The target is hydroxymyristoyl-ACP dehydratase from Bacteroidaceae: MLLENFYKIIHIKEREDGKQEIEIELNPGHVLYQGHFPGQPVVPGVCTLQIIKESAEQIASQPLQYVQIASSKFLSAINPLETPLLQLFIRLEKTEEHLFKLQAEGICNGKEFIKLKAVLMASKYQ

The starting binder is a nanobody, numbered sequentially along its chain: QVQLQESGGGLVQAGGSLRLSCAASGNISRILTMGWYRQAPGKERELVASILRGGTTDYADSVKGRFTISRDNAKNTVYLQMNSLKPEDTAVYYCAAGSSGYGRSGYLSEEYVDYWGQGTQVTVSS

Structure prediction before any mutation:
Amino acid sequence: MLLENFYKIIHIKEREDGKQEIEIELNPGHVLYQGHFPGQPVVPGVCTLQIIKESAEQIASQPLQYVQIASSKFLSAINPLETPLLQLFIRLEKTEEHLFKLQAEGICNGKEFIKLKAVLMASKYQ
Amino acid sequence: QVQLQESGGGLVQAGGSLRLSCAASGNISRILTMGWYRQAPGKERELVASILRGGTTDYADSVKGRFTISRDNAKNTVYLQMNSLKPEDTAVYYCAAGSSGYGRSGYLSEEYVDYWGQGTQVTVSS
Repeated sequence: MLLENFYKIIHIKEREDGKQEIEIELNPGHVLYQGHFPGQPVVPGVCTLQIIKESAEQIASQPLQYVQIASSKFLSAINPLETPLLQLFIRLEKTEEHLFKLQAEGICNGKEFIKLKAVLMASKYQ
Repeated sequence: QVQLQESGGGLVQAGGSLRLSCAASGNISRILTMGWYRQAPGKERELVASILRGGTTDYADSVKGRFTISRDNAKNTVYLQMNSLKPEDTAVYYCAAGSSGYGRSGYLSEEYVDYWGQGTQVTVSS
């Protein structure tokens, strides 16, 4: 997967309600958009899942991997040329020594683009 | 405010090893990336190694294979293990921390450094 230089984390901060707020800036000039799609760049849904996982890794301060996606709802397409800024709101709760319950939602240009419920596992637990 | 406290510098013969430590305290929840810069007399400060909260690392070419950066989440401490030291590694080593950066790269650009330690001297004799 070609995600090098795909995005930056602008902010990561903890809210009073226990959710983490992560501000993301996409790179609208990324080479991926030449093929996805010519003349009309769209962020692939799998890339948004990867960004959420990598954000959760910063929250948990360790490498993680998806072991179950309980639900994923892709609610709107993202054109990075129109707006490169995403806001993620993530709740990550440790349920066992190596397992985390993930709840995430993403906002782009005032509209929700994803809602995700998943289970992540610490990568070193193999 | 975040405070960075370095330790572990000293005098060592070429071929030897040192381990630097940097303990972070204060409002550390916003820190995304931590790392080490160094500055030799009469030279510009350069990035040596850095690490994202999630564990991704970056190294200067001159230290790859010899230096290892790591972190201890429980102590909010980042370590630099320096092996096979050369006289060219002689410098003041500064801990650095930033709240912004690339989500997949551990690279800590100087313009994103928000906090600096006071520095610890490393001297490698021939």

Every structure and binding effect described here is a computed prediction rather than a measurement.

Does Ser29→Tyr + Arg53→Met in the binder weaken or strengthen binding? It weakens predicted binding. The pair puts an aromatic ring into CDR1 and takes a positive charge out of CDR2. Neither this variant nor the starting design settles reliably on the target, so contacts cannot explain the difference. The starting design remains the incumbent, the best so far.

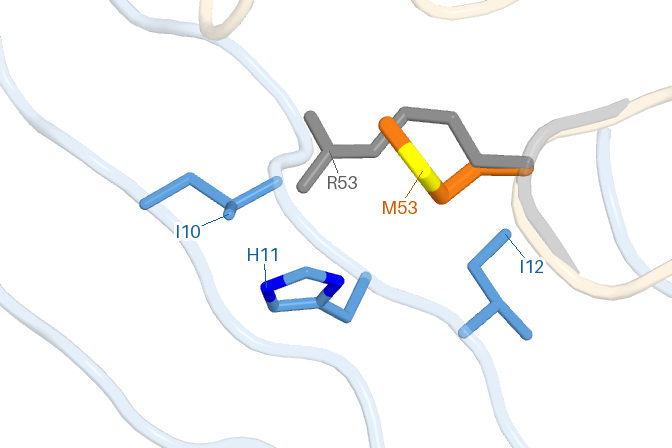
Arg53→Met near target Ile10, His11 and Ile12, with the old binder laid onto the new pose, the old side chain gray, the new one orange and target residues blue. Only one of the repeated predictions is pictured each time, with dashes for its possible hydrogen bonds; the text goes by what most predictions agree on, which may be fewer bonds.

Suppose Gly101→Glu + Tyr112→Asp is introduced. What happens to binding? It is predicted to weaken. CDR3 gains two acidic side chains, one replacing a flexible glycine. With no dependable placement before or after, this round cannot show which change is responsible.

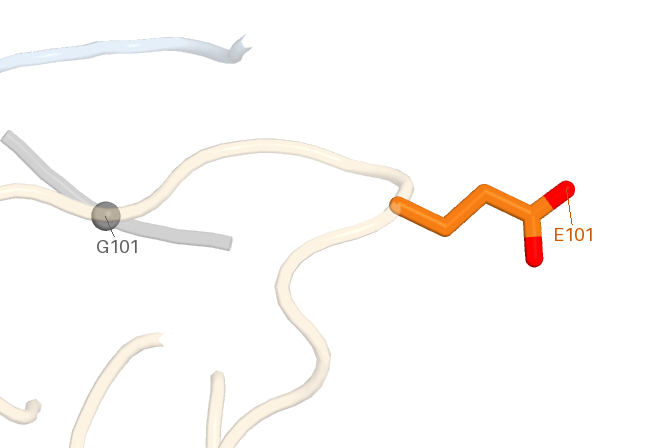
Gly101→Glu, with the old binder laid onto the new pose and no target residue close enough to draw.

Is Ser99→Gly bad news for binding? Yes, according to the prediction. Glycine removes a hydroxyl and frees the CDR3 backbone, which might make the loop harder to order. The binder still has no well-defined position, so no contact supports that guess.

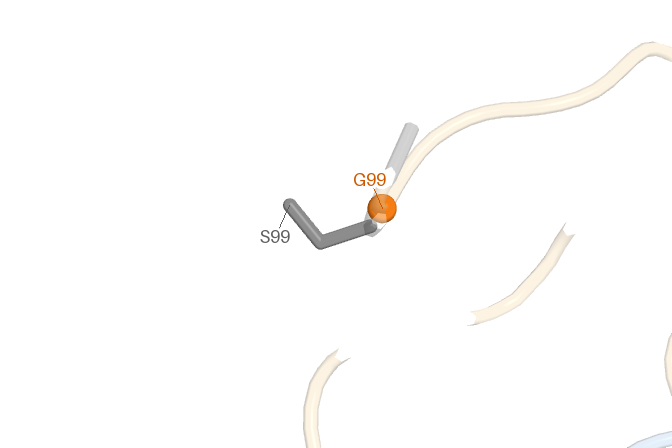
Ser99→Gly, with no target residue near enough to show.

Which bin does Tyr112→Asp alone belong in: stronger binder, weaker binder or no change? Stronger, by a large predicted margin, and it becomes the incumbent. The binder now takes a definite position, with its CDR3 Asp112 forming a salt bridge to Lys8 on a target strand. A carboxylate complements lysine's charge as tyrosine cannot, which plausibly anchors the loop. Since the same change loses when paired with Gly101→Glu, that glutamate appears to be the liability in the second round.

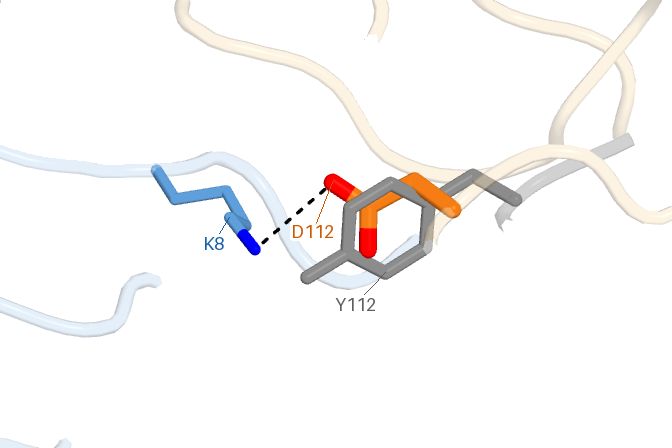
Tyr112→Asp beside target Lys8.

Is complex formation favoured or disfavoured by Arg53→Tyr + Ser105→Thr? Strongly disfavoured, in the prediction. The incumbent's Arg53 hydrogen-bonds to the backbone of Gln58 in a target helix, while its Ser105 has no steady partner. The variant no longer docks reliably. Losing the arginine's bond is a tempting explanation, but threonine's branch could also disturb CDR3.

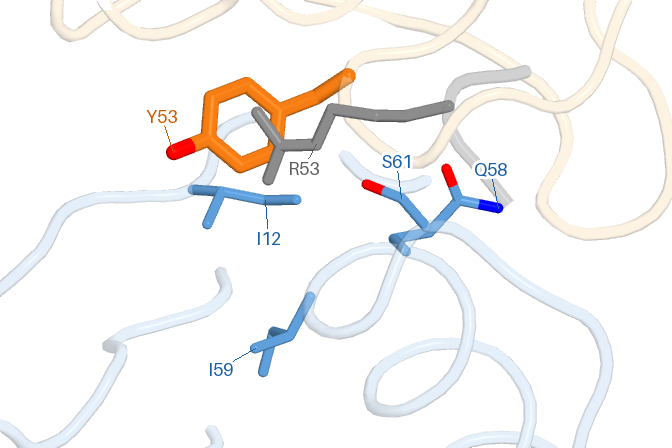
Arg53→Tyr with target Ile12, Gln58, Ile59 and Ser61.

Does Leu32→Tyr + Ser100→Gly weaken or strengthen binding? It greatly weakens modelled binding. In the incumbent, CDR1 Leu32 rests against target Ile9 and Gln58, and CDR3 Ser100 lies against target Ile10. The variant has no settled position. Tyrosine may be too large for the leucine's space, and glycine gives up the serine's packing, but their effects cannot be separated here.

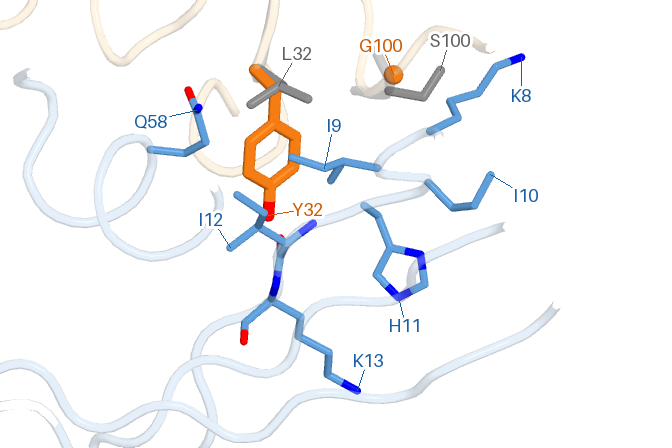
Leu32→Tyr + Ser100→Gly, laid onto the earlier design's pose, with target Lys8 through Lys13 and Gln58.

Suppose the binder takes Ser99→Glu + Glu111→Ser. What follows? Predicted binding hardly moves, and the incumbent stays. Binder residue 99 only grazes target Ile10 and His11, as serine or glutamate, and residue 111 makes no lasting contact in either form. Moving a negative charge between these CDR3 sites probably matters little because both are peripheral.

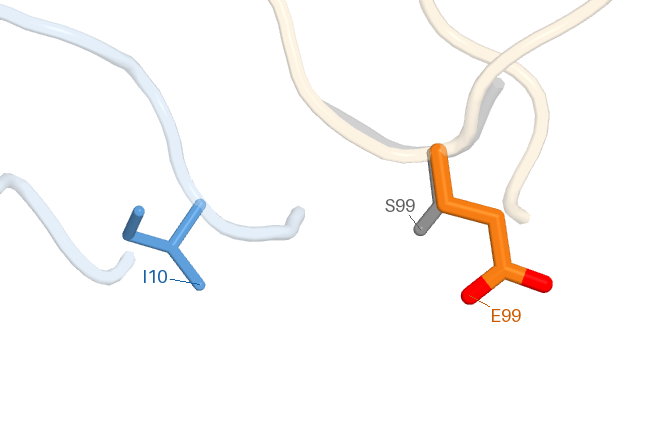
Ser99→Glu near target Ile10.

Does Ser105→Leu spell trouble for binding? Yes, the predicted loss is large. The binder's Ser105 has no steady hold on the target, yet with leucine there the complex loses its defined arrangement. No broken contact at this position explains that. Perhaps CDR3 needs a small, polar residue here to keep its shape or approach the target closely.

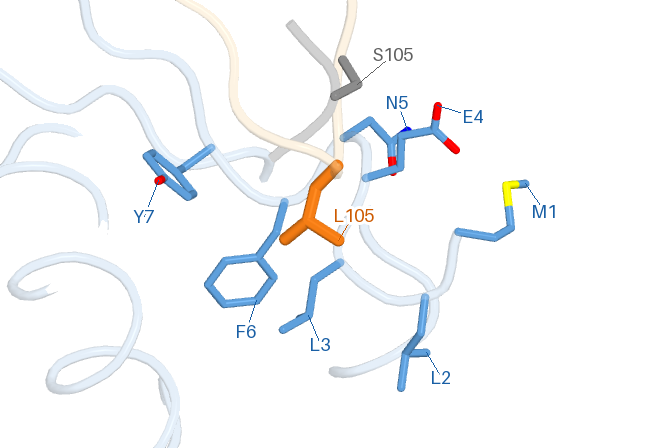
Ser105→Leu, laid onto the earlier design's pose, with target Met1 through Tyr7.

Stronger binder, weaker binder or no change: where does Ser100→Tyr go? It is predicted to give a much weaker binder. The incumbent's serine fits against target Ile10, whereas the tyrosine variant cannot be placed with confidence. A ring might seem a good partner for isoleucine, but the likely difficulty is room, since a loop lying close to a strand may be pushed away by rigid bulk.

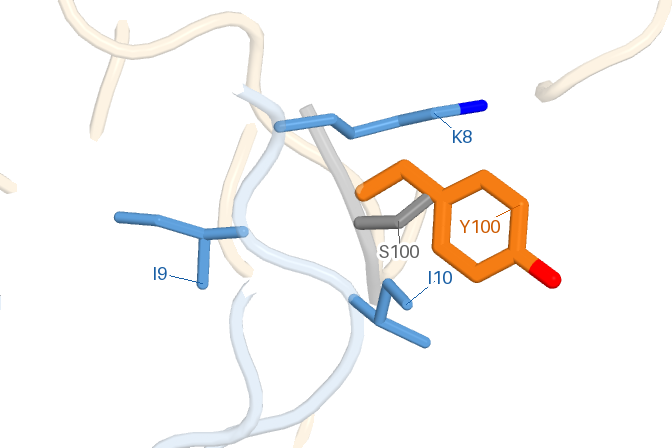
Ser100→Tyr with target Lys8, Ile9 and Ile10.

Does Tyr102→Ile favour or disfavour the complex? It heavily disfavours the computed complex. The binder's Tyr102, in CDR3, lies against target Lys8, the same residue that Asp112 engages. With isoleucine, no reliable binding arrangement emerges. A flat ring can cover the long hydrocarbon stem of lysine, and a branched aliphatic group is apparently a poor substitute.

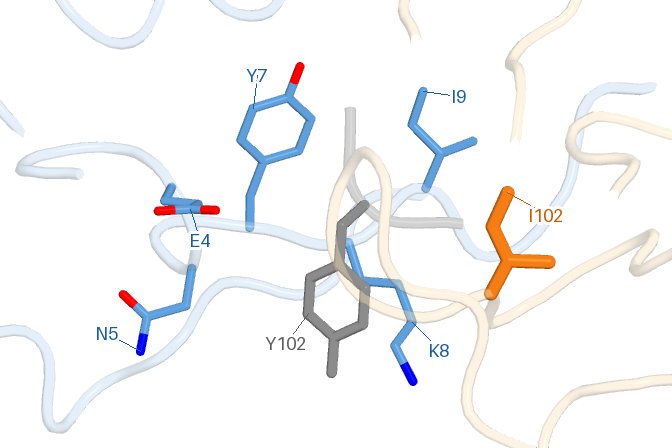
Tyr102→Ile, laid onto the earlier design's pose, with target Glu4, Asn5, Tyr7, Lys8 and Ile9.

Does Arg53→Tyr on its own weaken or strengthen binding? It sharply weakens predicted binding. The binder again loses its definite position, so this change is damaging even without Ser105→Thr. Arginine is long, flexible and rich in hydrogen-bond donors, and tyrosine probably cannot reproduce its bond to the backbone of target Gln58.

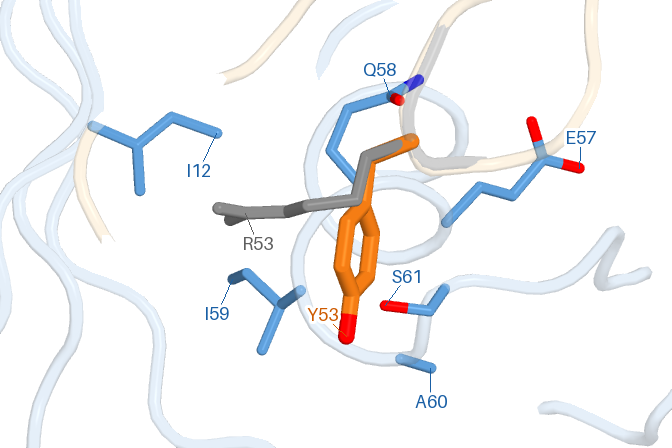
Arg53→Tyr, laid onto the earlier design's pose, with target Ile12 and Glu57 through Ser61.

What happens if Tyr102→Thr is introduced? Binding is expected to fall steeply. The ring that meets target Lys8 is gone, and the binder's placement becomes uncertain. Threonine offers a hydroxyl and isoleucine offers hydrophobicity, yet neither replaces tyrosine. That points to the ring, although both substitutes also branch near the backbone and could strain the loop.

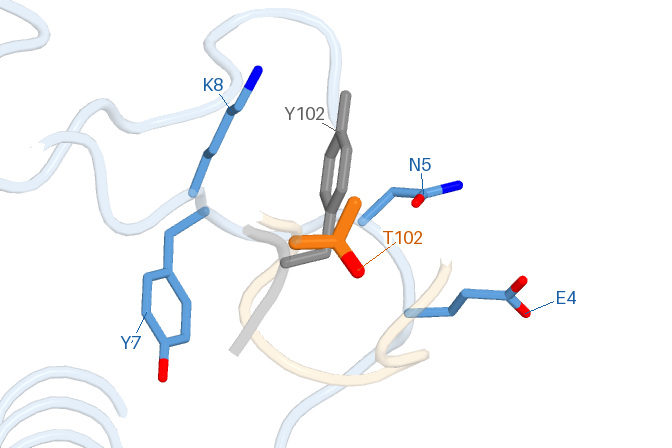
Tyr102→Thr with target Glu4, Asn5, Tyr7 and Lys8.

Is Arg30→Gln + Arg104→His bad news for binding? It is neither good nor bad in the prediction, so the incumbent stays. The binder's CDR1 Arg30 only brushes target His11 and Ile12, and glutamine makes no steady contact. In CDR3, Arg104 presses against target Leu3, Tyr7 and Glu54, forming a salt bridge with the last. Histidine instead meets target Glu4 and hydrogen-bonds to the backbone of target Asn5. These new contacts may offset the lost ones, and the salt bridge appears dispensable.

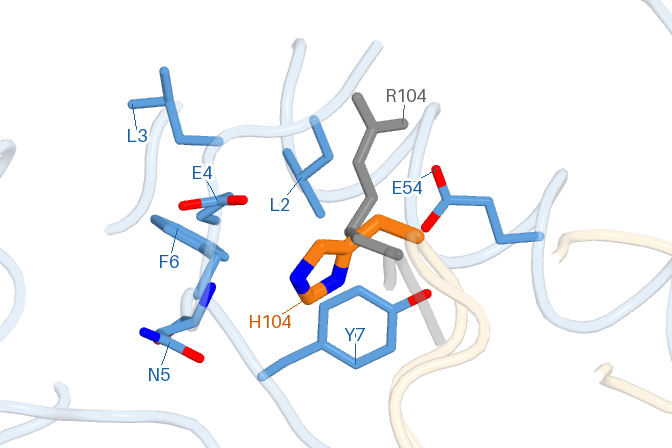
Arg104→His with target Leu2 through Tyr7 and Glu54.

How would you sort Ser100→Arg: stronger, weaker or unchanged? Weaker, as modelled. Arginine keeps the contact with target Ile10, but the binder's Arg30 now sits near target Lys13, where like charges may repel. The loss is smaller than with tyrosine at this position, perhaps because a flexible chain is easier to accommodate than a ring.

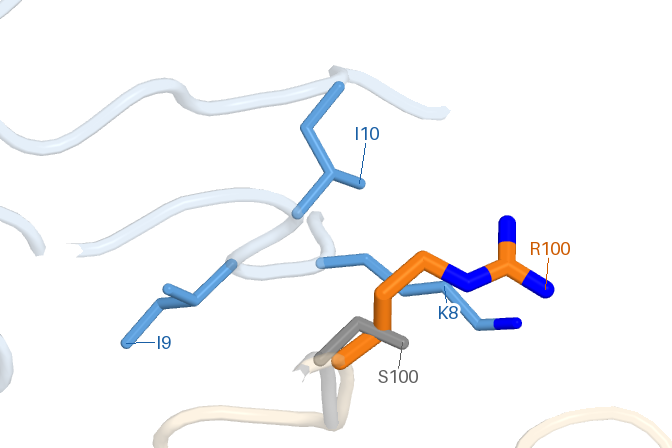
Ser100→Arg with target Lys8, Ile9 and Ile10.

Is complex formation favoured or disfavoured by Ile28→Thr + Arg104→Ser? It is predicted to be favoured, and both changes join Asp112 in the new incumbent. The binder's Ser104 still touches target Leu3, gives up the contact with target Tyr7, and replaces the salt bridge to target Glu54 with a hydrogen bond. A short donor may satisfy that carboxylate at less cost in flexibility. CDR1 residue 28 has no steady target contact before or after, but it becomes more polar and may share the credit.

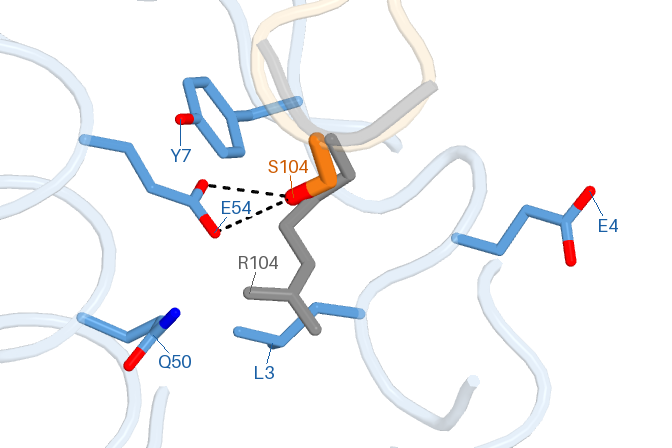
Arg104→Ser with target Leu3, Glu4, Tyr7, Gln50 and Glu54.

Does Glu111→Ser alone weaken or strengthen binding? Neither; predicted binding holds steady, and the change is not kept. Binder residue 111 has no lasting target partner in either form. As in the earlier round that includes this change, its charge seems unimportant, although it sits right beside Asp112.

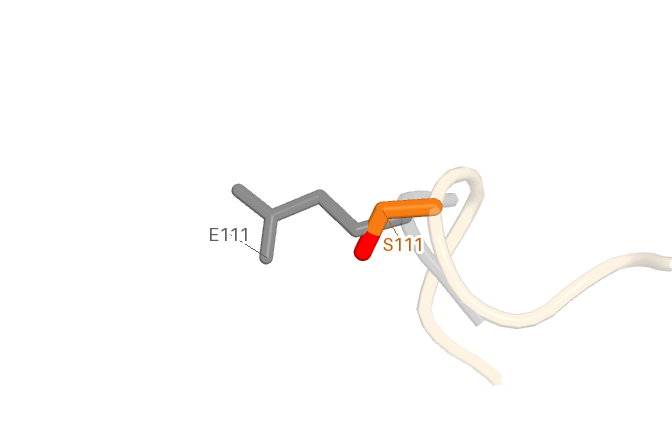
Glu111→Ser, with no target residue within drawing distance.

Suppose Asp58→Asn is made in the binder's CDR2. How does binding respond? It is predicted to improve, and this variant becomes the incumbent. Aspartate has no steady contact, while asparagine lightly touches target Glu4. Elsewhere, binder Gly103 gains a backbone-to-backbone hydrogen bond with target Tyr7 and binder Ser105 settles against Glu4, though binder Asn73 loses contact with target Ser61. Removing a negative charge near Glu4 plausibly eases repulsion and lets CDR3 lie closer.

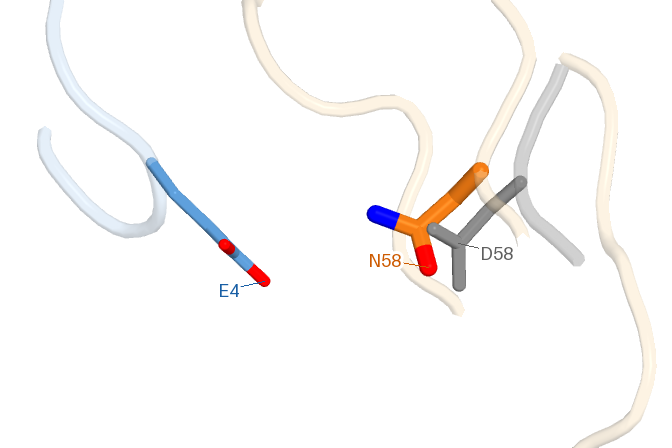
Asp58→Asn near target Glu4.

Is Gly101→Met bad news for binding? Yes, predicted binding is far weaker, and the change is dropped. Methionine keeps the glycine's backbone hydrogen bond with target Ile9 and adds packing against target Ile9 and Gln58, while binder Ser104 gains a backbone hydrogen bond to target Glu54. However, binder Leu32 and Leu52 both lose their packing against Gln58, and Asp112 loses its packing against target Lys8. The new side chain seems to win its contacts by displacing others. Together with the earlier glutamate, it suggests that this position is best left as glycine.

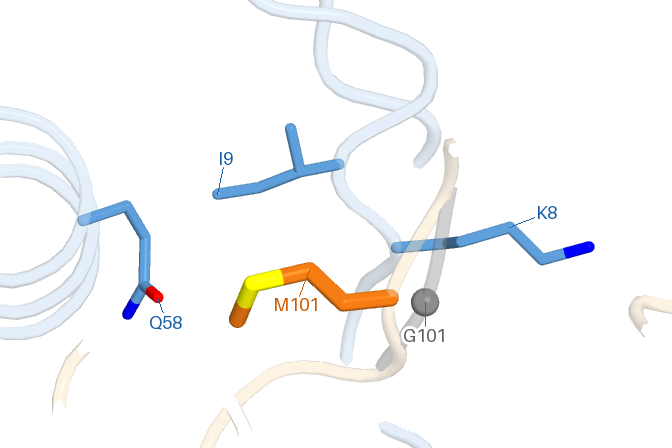
Gly101→Met with target Lys8, Ile9 and Gln58.

The best design overall carries Ile28→Thr + Asp58→Asn + Arg104→Ser + Tyr112→Asp. It has a confidently modelled interface and is predicted to bind far better than the start.

Its sequence is: QVQLQESGGGLVQAGGSLRLSCAASGNTSRILTMGWYRQAPGKERELVASILRGGTTNYADSVKGRFTISRDNAKNTVYLQMNSLKPEDTAVYYCAAGSSGYGSSGYLSEEDVDYWGQGTQVTVSS

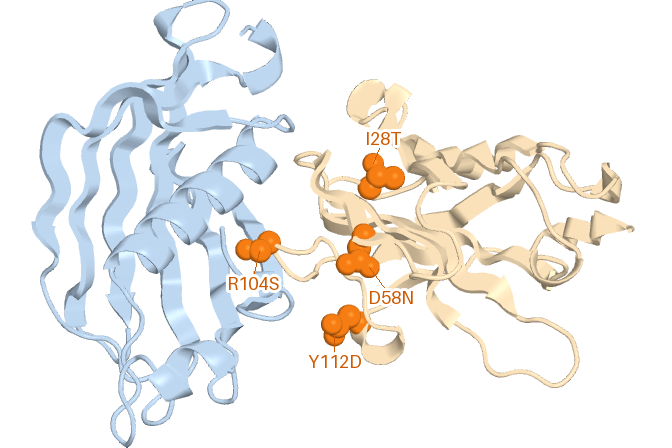
The whole final complex, with the target pale blue, the binder pale orange and side chains that differ from the start as orange spheres.

The predictions favour a binder that lays CDR3 along the target strand from Tyr7 to Ile10. The binder's Gly101 and Gly103 make backbone hydrogen bonds with target Ile9 and Tyr7, and a small Ser100 fits against target Ile10. Target Lys8 is best served by two partners: an acidic side chain at binder position 112, the source of the largest predicted gain, and a tyrosine at 102, which also meets target Asn5.

At the target helix, the favoured arrangement surrounds Gln58 with aliphatic packing from binder Leu32 and Leu52 and hydrogen bonds from binder Arg53 and the Gly54 backbone. Near the target's acidic Glu4 and Glu54, the predictions prefer compact, neutral, polar residues: asparagine at binder position 58, serine at 105, and serine at 104, though that last gain is seen only alongside Thr28.

The changes to avoid, on these predictions, are bulk at binder positions 100, 101 and 105, loss of the ring at 102 or the arginine at 53, and like charges close to target Glu4 or Lys13. Added contacts seem worth having only when they leave the packing around target Lys8 and Gln58 intact.